The target is an acetyltransferase from Halobacteriovorax marinus.

Target sequence: MDLKISKSFNQNAIATLYKNKHDLKLAFPSAKYPVDMKDWHDWIEKTESENFSLLWENKDGFISHLAIKSFREKPGIVYLCFFIIDEKYRGKGLSSKILDDAYRFVREELSKSELWLVVDPKNKKAFNIYLNEGFKVIDEREAGLRMMKQL

Starting nanobody, numbered sequentially: QVQLVESGGGLVQAGGSLRLSCAASGNLFDSNLMGWYRQTPGSQRELVATIVGPGNRYAGNTNYVDSVKGRFTISGDNAKNTVYLQMSSLKPEDTAVYYCNLDELLGRGAFIKFYWGQGTQVTVSS

The predicted pose of the binder on its target:
Amino acid sequence: MDLKISKSFNQNAIATLYKNKHDLKLAFPSAKYPVDMKDWHDWIEKTESENFSLLWENKDGFISHLAIKSFREKPGIVYLCFFIIDEKYRGKGLSSKILDDAYRFVREELSKSELWLVVDPKNKKAFNIYLNEGFKVIDEREAGLRMMKQL
Amino acid sequence: QVQLVESGGGLVQAGGSLRLSCAASGNLFDSNLMGWYRQTPGSQRELVATIVGPGNRYAGNTNYVDSVKGRFTISGDNAKNTVYLQMSSLKPEDTAVYYCNLDELLGRGAFIKFYWGQGTQVTVSS
């Protein structure tokens, strides 16, 4: 599978990966369903941060997507957002390999040392994936649990 | 307006100890995450330690970068709205400017506001 990194979202990838309303609500609760690219463009074009779309694909289609948000005011820290694996690729042990690619991008291309995220504690599968990846719970916010991994 | 005031830096010999203090104005430590970062010339600021404020469900939770575990201790004094970094068994590689940091979540977590102190120099001589 190939990783493609961009400063903008691929519309076909987002529409395909988020065809299920439940998946969209877990990843981007405030976004409209069906996918409305205005929500995604507004998010990635925020001026207080530098944002990246990471897309994994093969010849058969889109496998996974996540976004990286790097805040200009807090060097060394980035947030992992919108992590999704396409339904037909779930339960195959791909999350670790996908996340390892993301860690390498953050360390080597962005020169950042901390990866943060917020996960809904009701999303047990995602929470367990992050625990197994070495993320630790930092605190609880209204949007869910904030977790951090030192890279 | 939020202000973070660091103190306690200085020159110390290897193996020595220092205690850094960071007083936060406006009672913002209560529900927020505070911590210490450090920076050497030509590098990015790096995490040292964090502590969760007393009004959070996870109050008192701490996190440390591996290189300081067992040597540094972060703590809070709720009455003084102050966070401390007790540094022990100091090494020359701990030499850096130490910055106090506070993360404030706004808009029900949709926005993060970061606050930094001016920094305090710690120099560890061999």

Every structure and binding outcome here comes from computation, not experiment.

## Positions 32 and 111

With glycine in place of Asn32 in CDR1 and arginine in place of Phe111 in CDR3, the nanobody ranks higher for predicted binding than the starting design. Neither position holds a steady target contact before or after, so contacts do not explain the gain. This variant becomes the parent, the design on which further replacements are made.

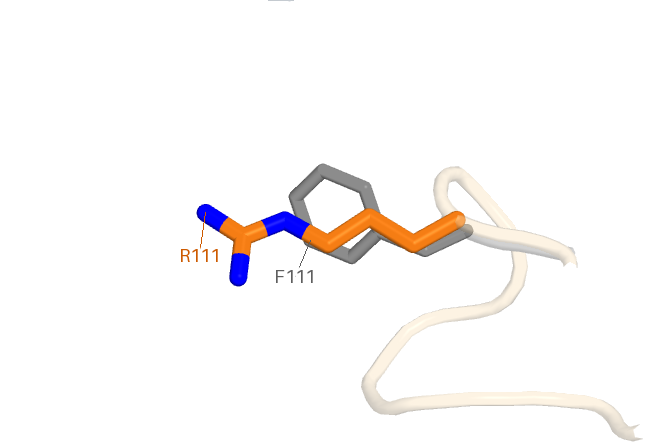
Arginine in place of Phe111, with the old side chain gray, the new orange, and no target residue (blue elsewhere) near enough to draw. Only one of the repeated predictions is pictured each time, with dashes for its possible hydrogen bonds; only those that persist from model to model count as bonds in the text.

## Positions 57 and 105

In simulations, a variant with glutamine in place of Arg57 (CDR2) and phenylalanine in place of Leu105 (CDR3) binds about as favorably as the parent. Gln57 still touches target Glu140 but gives up the salt bridge, while Phe105, like leucine, lies against target Arg141. The salt bridge may be dispensable, although phenylalanine could mask its loss. The parent stays.

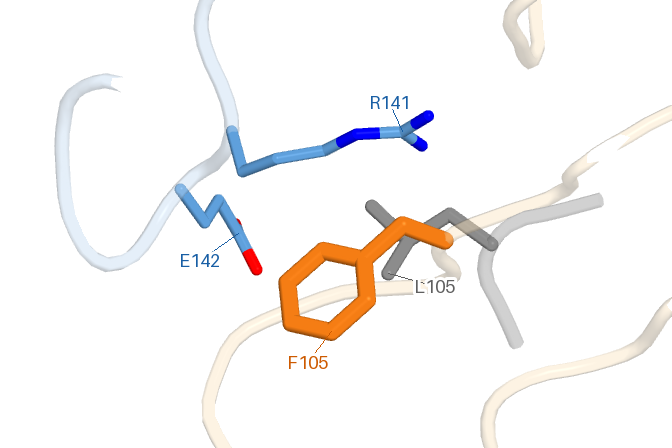
Phenylalanine in place of Leu105, beside target Arg141 and Glu142.

## Position 108

Introducing glycine in place of Arg108 in CDR3 leaves predicted affinity essentially unchanged. Arginine rests against target Glu142, whereas glycine only grazes Glu142 and Ala143. Elsewhere, binder Asn63 gains a hydrogen bond to target Lys136, and binder Ile112 settles against target Phe71, perhaps compensating. Arg108 is retained.

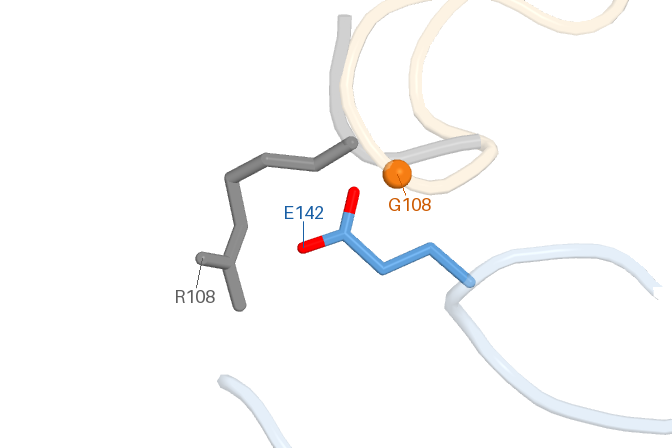
Glycine in place of Arg108, near target Glu142.

## Positions 58 and 108

Benchmarked against the parent, a variant with histidine in place of Tyr58 (CDR2) and lysine in place of Arg108 ranks far lower for predicted binding. No reliable complex emerges. Tyrosine had covered target Val137, Asp139, Glu140 and Leu145, which a smaller, more polar ring may do poorly. Because position 108 tolerated glycine, histidine is the likelier cause. Neither replacement is kept.

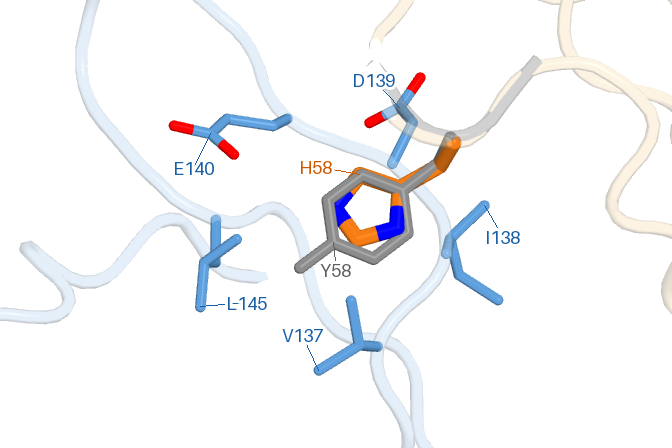
Histidine in place of Tyr58, with target Val137 through Glu140 and Leu145.

## Positions 58 and 108 again

With arginine in place of Tyr58 and tyrosine in place of Arg108, the modelled nanobody binds less favorably than the parent. Arg58 forms a salt bridge with target Glu140 but misses Leu145, while Tyr108 lies against target Pro29 and Ala143 instead of Glu142. A flexible, charged chain may substitute poorly for the broad ring at 58, though either replacement could be responsible. Both are dropped.

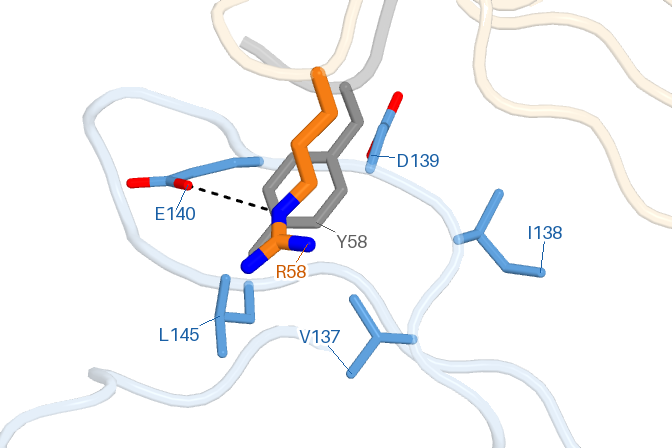
Arginine in place of Tyr58, with target Val137 through Glu140 and Leu145.

## Position 33

Putting isoleucine in place of Leu33 in CDR1 sharply decreases predicted affinity. Leucine nestles against target Trp116 and Ile138, but the variant finds no dependable binding position. Isoleucine has the same size and branches closer to the backbone, so this hydrophobic patch appears to select for shape. Leucine stays.

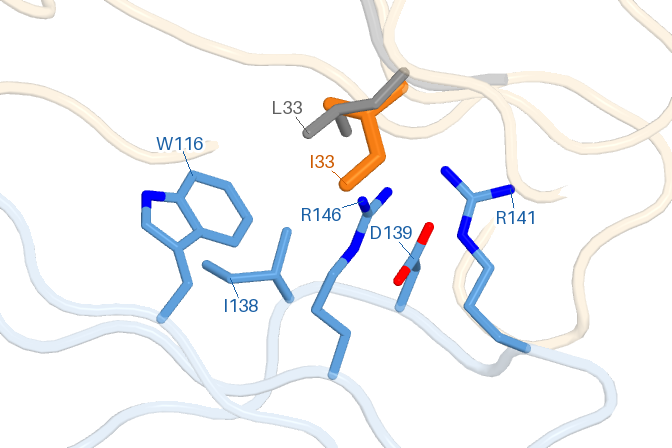
Isoleucine in place of Leu33, near target Trp116, Ile138 and Arg146.

## Positions 107 and 114

A CDR3 variant with glutamine in place of Gly107 and leucine in place of Phe114 ranks about level with the parent for predicted binding. Position 107 loses a marginal contact with target Glu142. Leu114 meets target Ile77 instead of Phe71, Glu73 and Lys74, so one hydrophobic contact may stand in for another. The parent is unchanged.

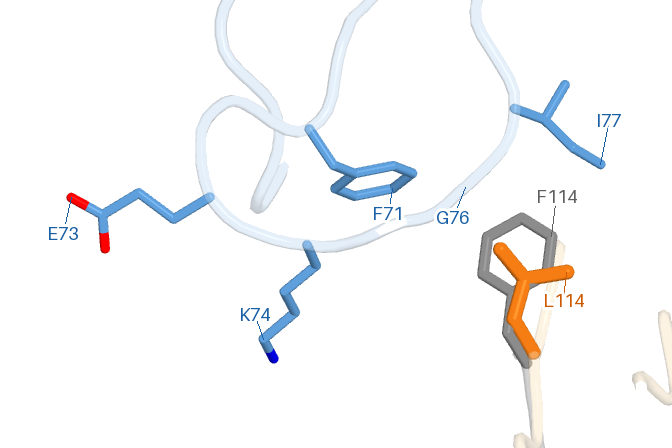
Leucine in place of Phe114, near target Phe71, Lys74 and Ile77.

## Positions 33 and 58

With serine in place of Leu33 and arginine in place of Tyr58, the simulated nanobody binds far less favorably than the parent. It has no reliable placement on the target. An earlier variant carrying Arg58 still docked, which casts suspicion on serine, probably too small and polar to cover target Trp116 and Ile138. Both are discarded.

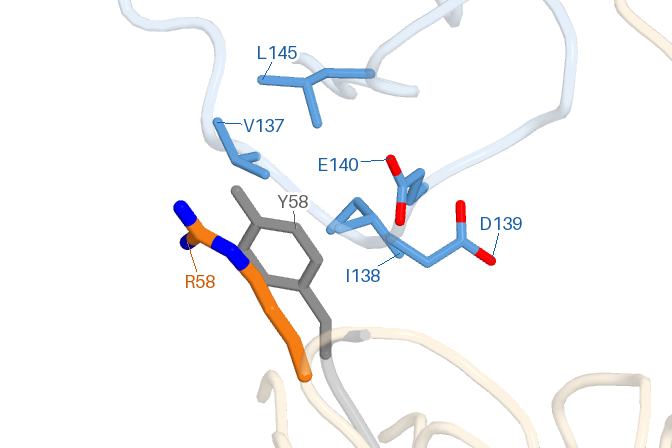
Arginine in place of Tyr58, overlaid on the parent complex beside target Val137 through Glu140 and Leu145.

## Positions 30 and 112

Introducing serine in place of Asp30 (CDR1) and leucine in place of Ile112 (CDR3) increases predicted affinity. Position 30 has no steady target contact in either design. Isoleucine only brushes target Phe71 and Tyr79, whereas leucine sits firmly against Phe71. Better hydrophobic fit is a plausible explanation, although serine may contribute. This variant becomes the parent.

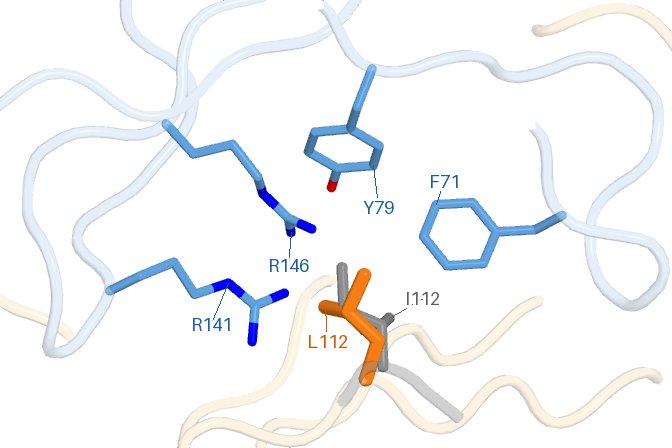
Leucine in place of Ile112, near target Phe71 and Tyr79.

## Positions 28 and 109

Compared with the parent, a variant with serine in place of Leu28 (CDR1) and proline in place of Gly109 (CDR3) ranks higher for predicted binding. Position 28 makes no lasting contact either way. Glycine had skimmed target Glu142; proline instead lodges against target Phe28, Trp43, Cys81 and Phe82, with a backbone hydrogen bond to Trp43. Its nonpolar ring suits this aromatic cluster and may stiffen the loop, though its effect is not isolated.

Other contacts adjust too: binder Gly32 gains a backbone hydrogen bond to target Arg141 and Leu33 reaches target Arg146, while binder Arg57 and Val65 loosen their contacts. Both replacements carry forward.

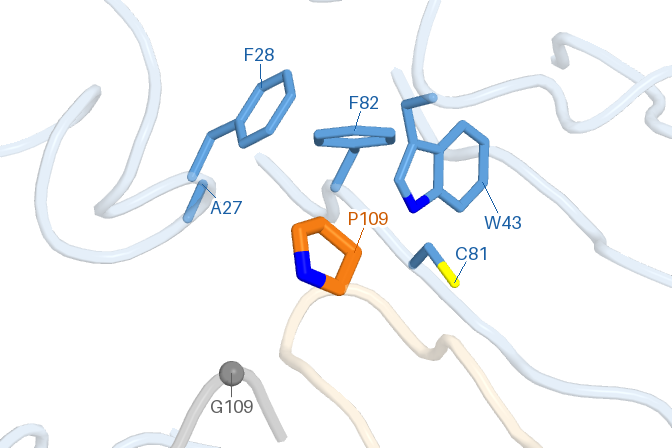
Proline in place of Gly109, with the parent overlaid on the variant complex near target Phe28, Trp43, Cys81 and Phe82.

## Position 103

In the modelled complex, a variant with threonine in place of Asp103 (CDR3) binds more favorably than the parent. Aspartate's salt bridge to target Arg146 gives way to light contact with Ile77 and Arg146, and other contacts lapse, including that of binder Tyr58 with target Leu145. These losses do not explain the gain; possibly a neutral side chain costs less to strip of water. Thr103 joins the parent.

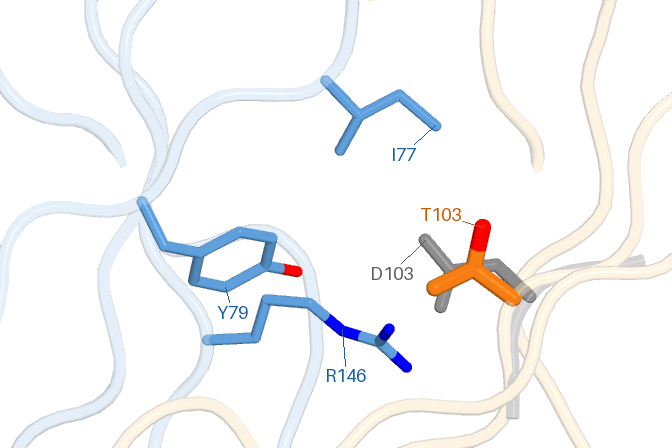
Threonine in place of Asp103, near target Ile77, Tyr79 and Arg146.

## Positions 30 and 56

Introducing glutamine in place of Ser30 and tyrosine in place of Asn56 (CDR2) greatly decreases predicted affinity. In this parent, the Ser30 backbone hydrogen-bonds to target Arg141, and Asn56 to the backbone of target Glu140. The variant yields no trustworthy complex. Either larger side chain might disrupt these close polar contacts, and neither is kept.

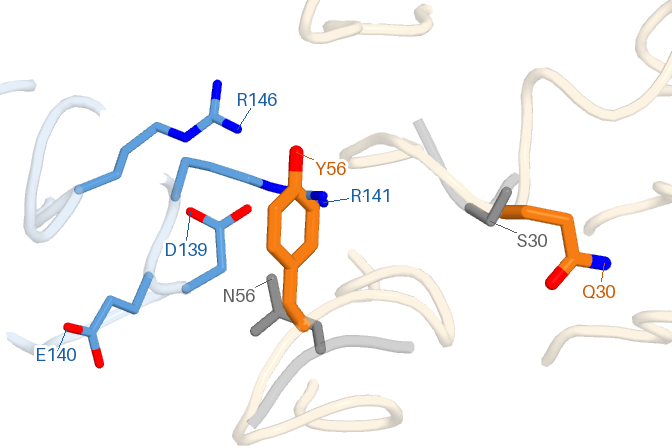
Glutamine in place of Ser30 and tyrosine in place of Asn56, overlaid on the parent complex near target Glu140 and Arg141.

## Position 103 again

With tryptophan in place of Thr103, the nanobody ranks far below the parent for predicted binding. Threonine just reaches target Ile77 and Arg146, whereas the variant cannot be placed with confidence. A site that accommodates aspartate and threonine probably lacks room for an indole ring. Threonine remains.

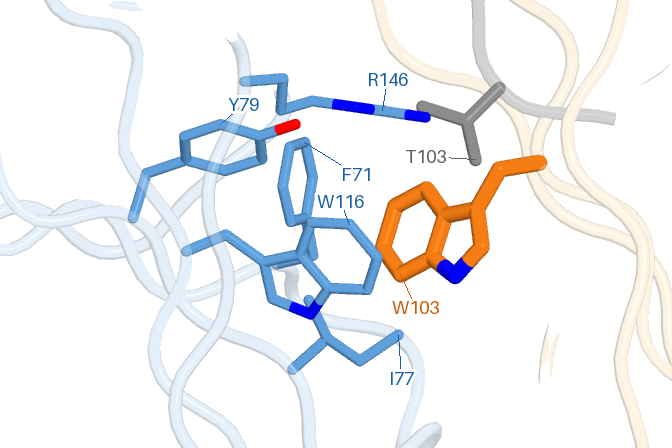
Tryptophan in place of Thr103, among target Phe71, Ile77, Tyr79, Trp116 and Arg146.

## Positions 32 and 108

In simulations, a variant with alanine in place of Gly32 and lysine in place of Arg108 binds much less favorably than the parent. No convincing complex forms. By now Arg108 makes a salt bridge with target Asp120, hydrogen-bonds to the backbones of Leu26 and Ala143, and lies against Pro29, Val118 and Val119. Lysine keeps the charge but probably cannot reproduce this network, and alanine may disturb the backbone bond from position 32 to target Arg141. The parent stands.

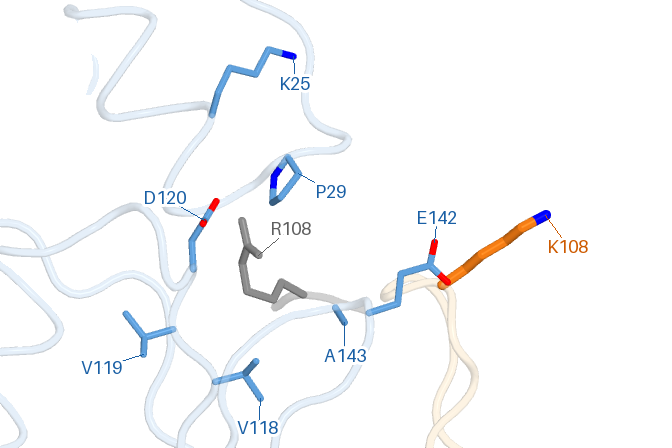
Lysine in place of Arg108, overlaid on the parent complex near target Pro29, Val118, Asp120 and Ala143.

## Positions 32 and 108 again

Putting asparagine in place of Gly32 and glycine in place of Arg108 steeply decreases predicted affinity. The nanobody shifts: position 32 loses its bond to target Arg141, Gly108 merely grazes target Arg141 and Arg146, and binder Leu33 leaves target Ile138 and Arg146. New framework contacts with target Glu114 and Gln150 evidently do not compensate. Both residues were tolerated earlier, suggesting that a position's needs change as the interface develops. Neither is adopted.

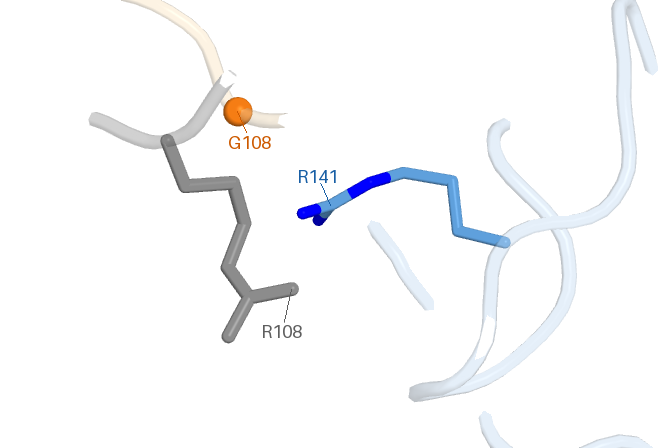
Glycine in place of Arg108, with the parent overlaid on the variant complex near target Arg141.

## Positions 32 and 114

Benchmarked against the parent, a variant with lysine in place of Gly32 and tryptophan in place of Phe114 ranks far lower for predicted binding. The nanobody moves, and neither new residue holds a steady contact. Position 32 loses target Arg141, which lysine might repel, and position 114 loses target Phe71 and Ile77, where tryptophan may be too bulky. The parent is retained.

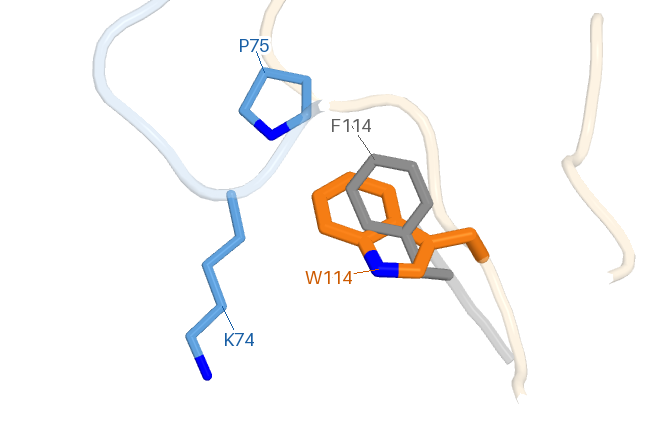
Tryptophan in place of Phe114, with the parent overlaid on the variant complex near target Lys74 and Pro75.

## What the target favors

The best design carries Ser28, Ser30, Gly32, Thr103, Pro109, Arg111 and Leu112, and its predicted binding is far better than that of the starting nanobody.

Final sequence: QVQLVESGGGLVQAGGSLRLSCAASGNSFSSGLMGWYRQTPGSQRELVATIVGPGNRYAGNTNYVDSVKGRFTISGDNAKNTVYLQMSSLKPEDTAVYYCNLTELLGRPARLKFYWGQGTQVTVSS

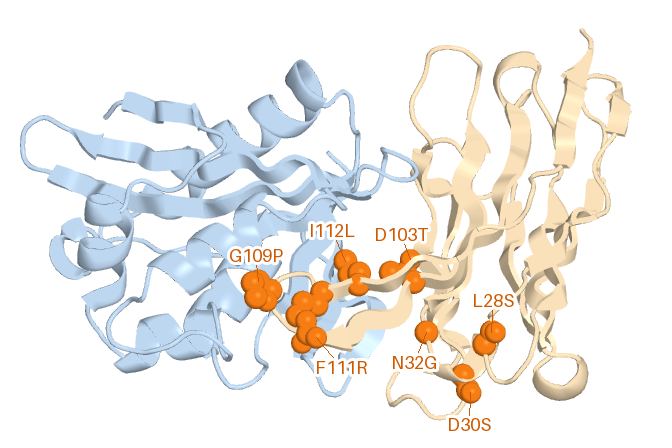
The final complex, with the target pale blue, the binder pale orange and the changed side chains as orange spheres.

The predictions favor well-fitted nonpolar side chains on the binder: Leu33 against target Trp116 and Ile138, Pro109 in the aromatic cluster around target Trp43, Leu112 against target Phe71 and Tyr79, and phenylalanine (or perhaps leucine) at 114 beside target Ile77. Binder Tyr58 supplies a broad ring over target Val137, Asp139 and Glu140.

Among polar contacts, they favor binder Arg108 reaching target Asp120, Asn56 bonding to the backbone of target Glu140, and small residues at 30 and 32 whose backbones meet target Arg141. Position 103 does best with small, neutral threonine, even at the cost of a salt bridge.

They argue against isoleucine at 33 and tryptophan at 103. On the weaker evidence of paired replacements, they also disfavor enlarging 30, 32, 56 or 114, exchanging Tyr58, and replacing Arg108 once its network has formed.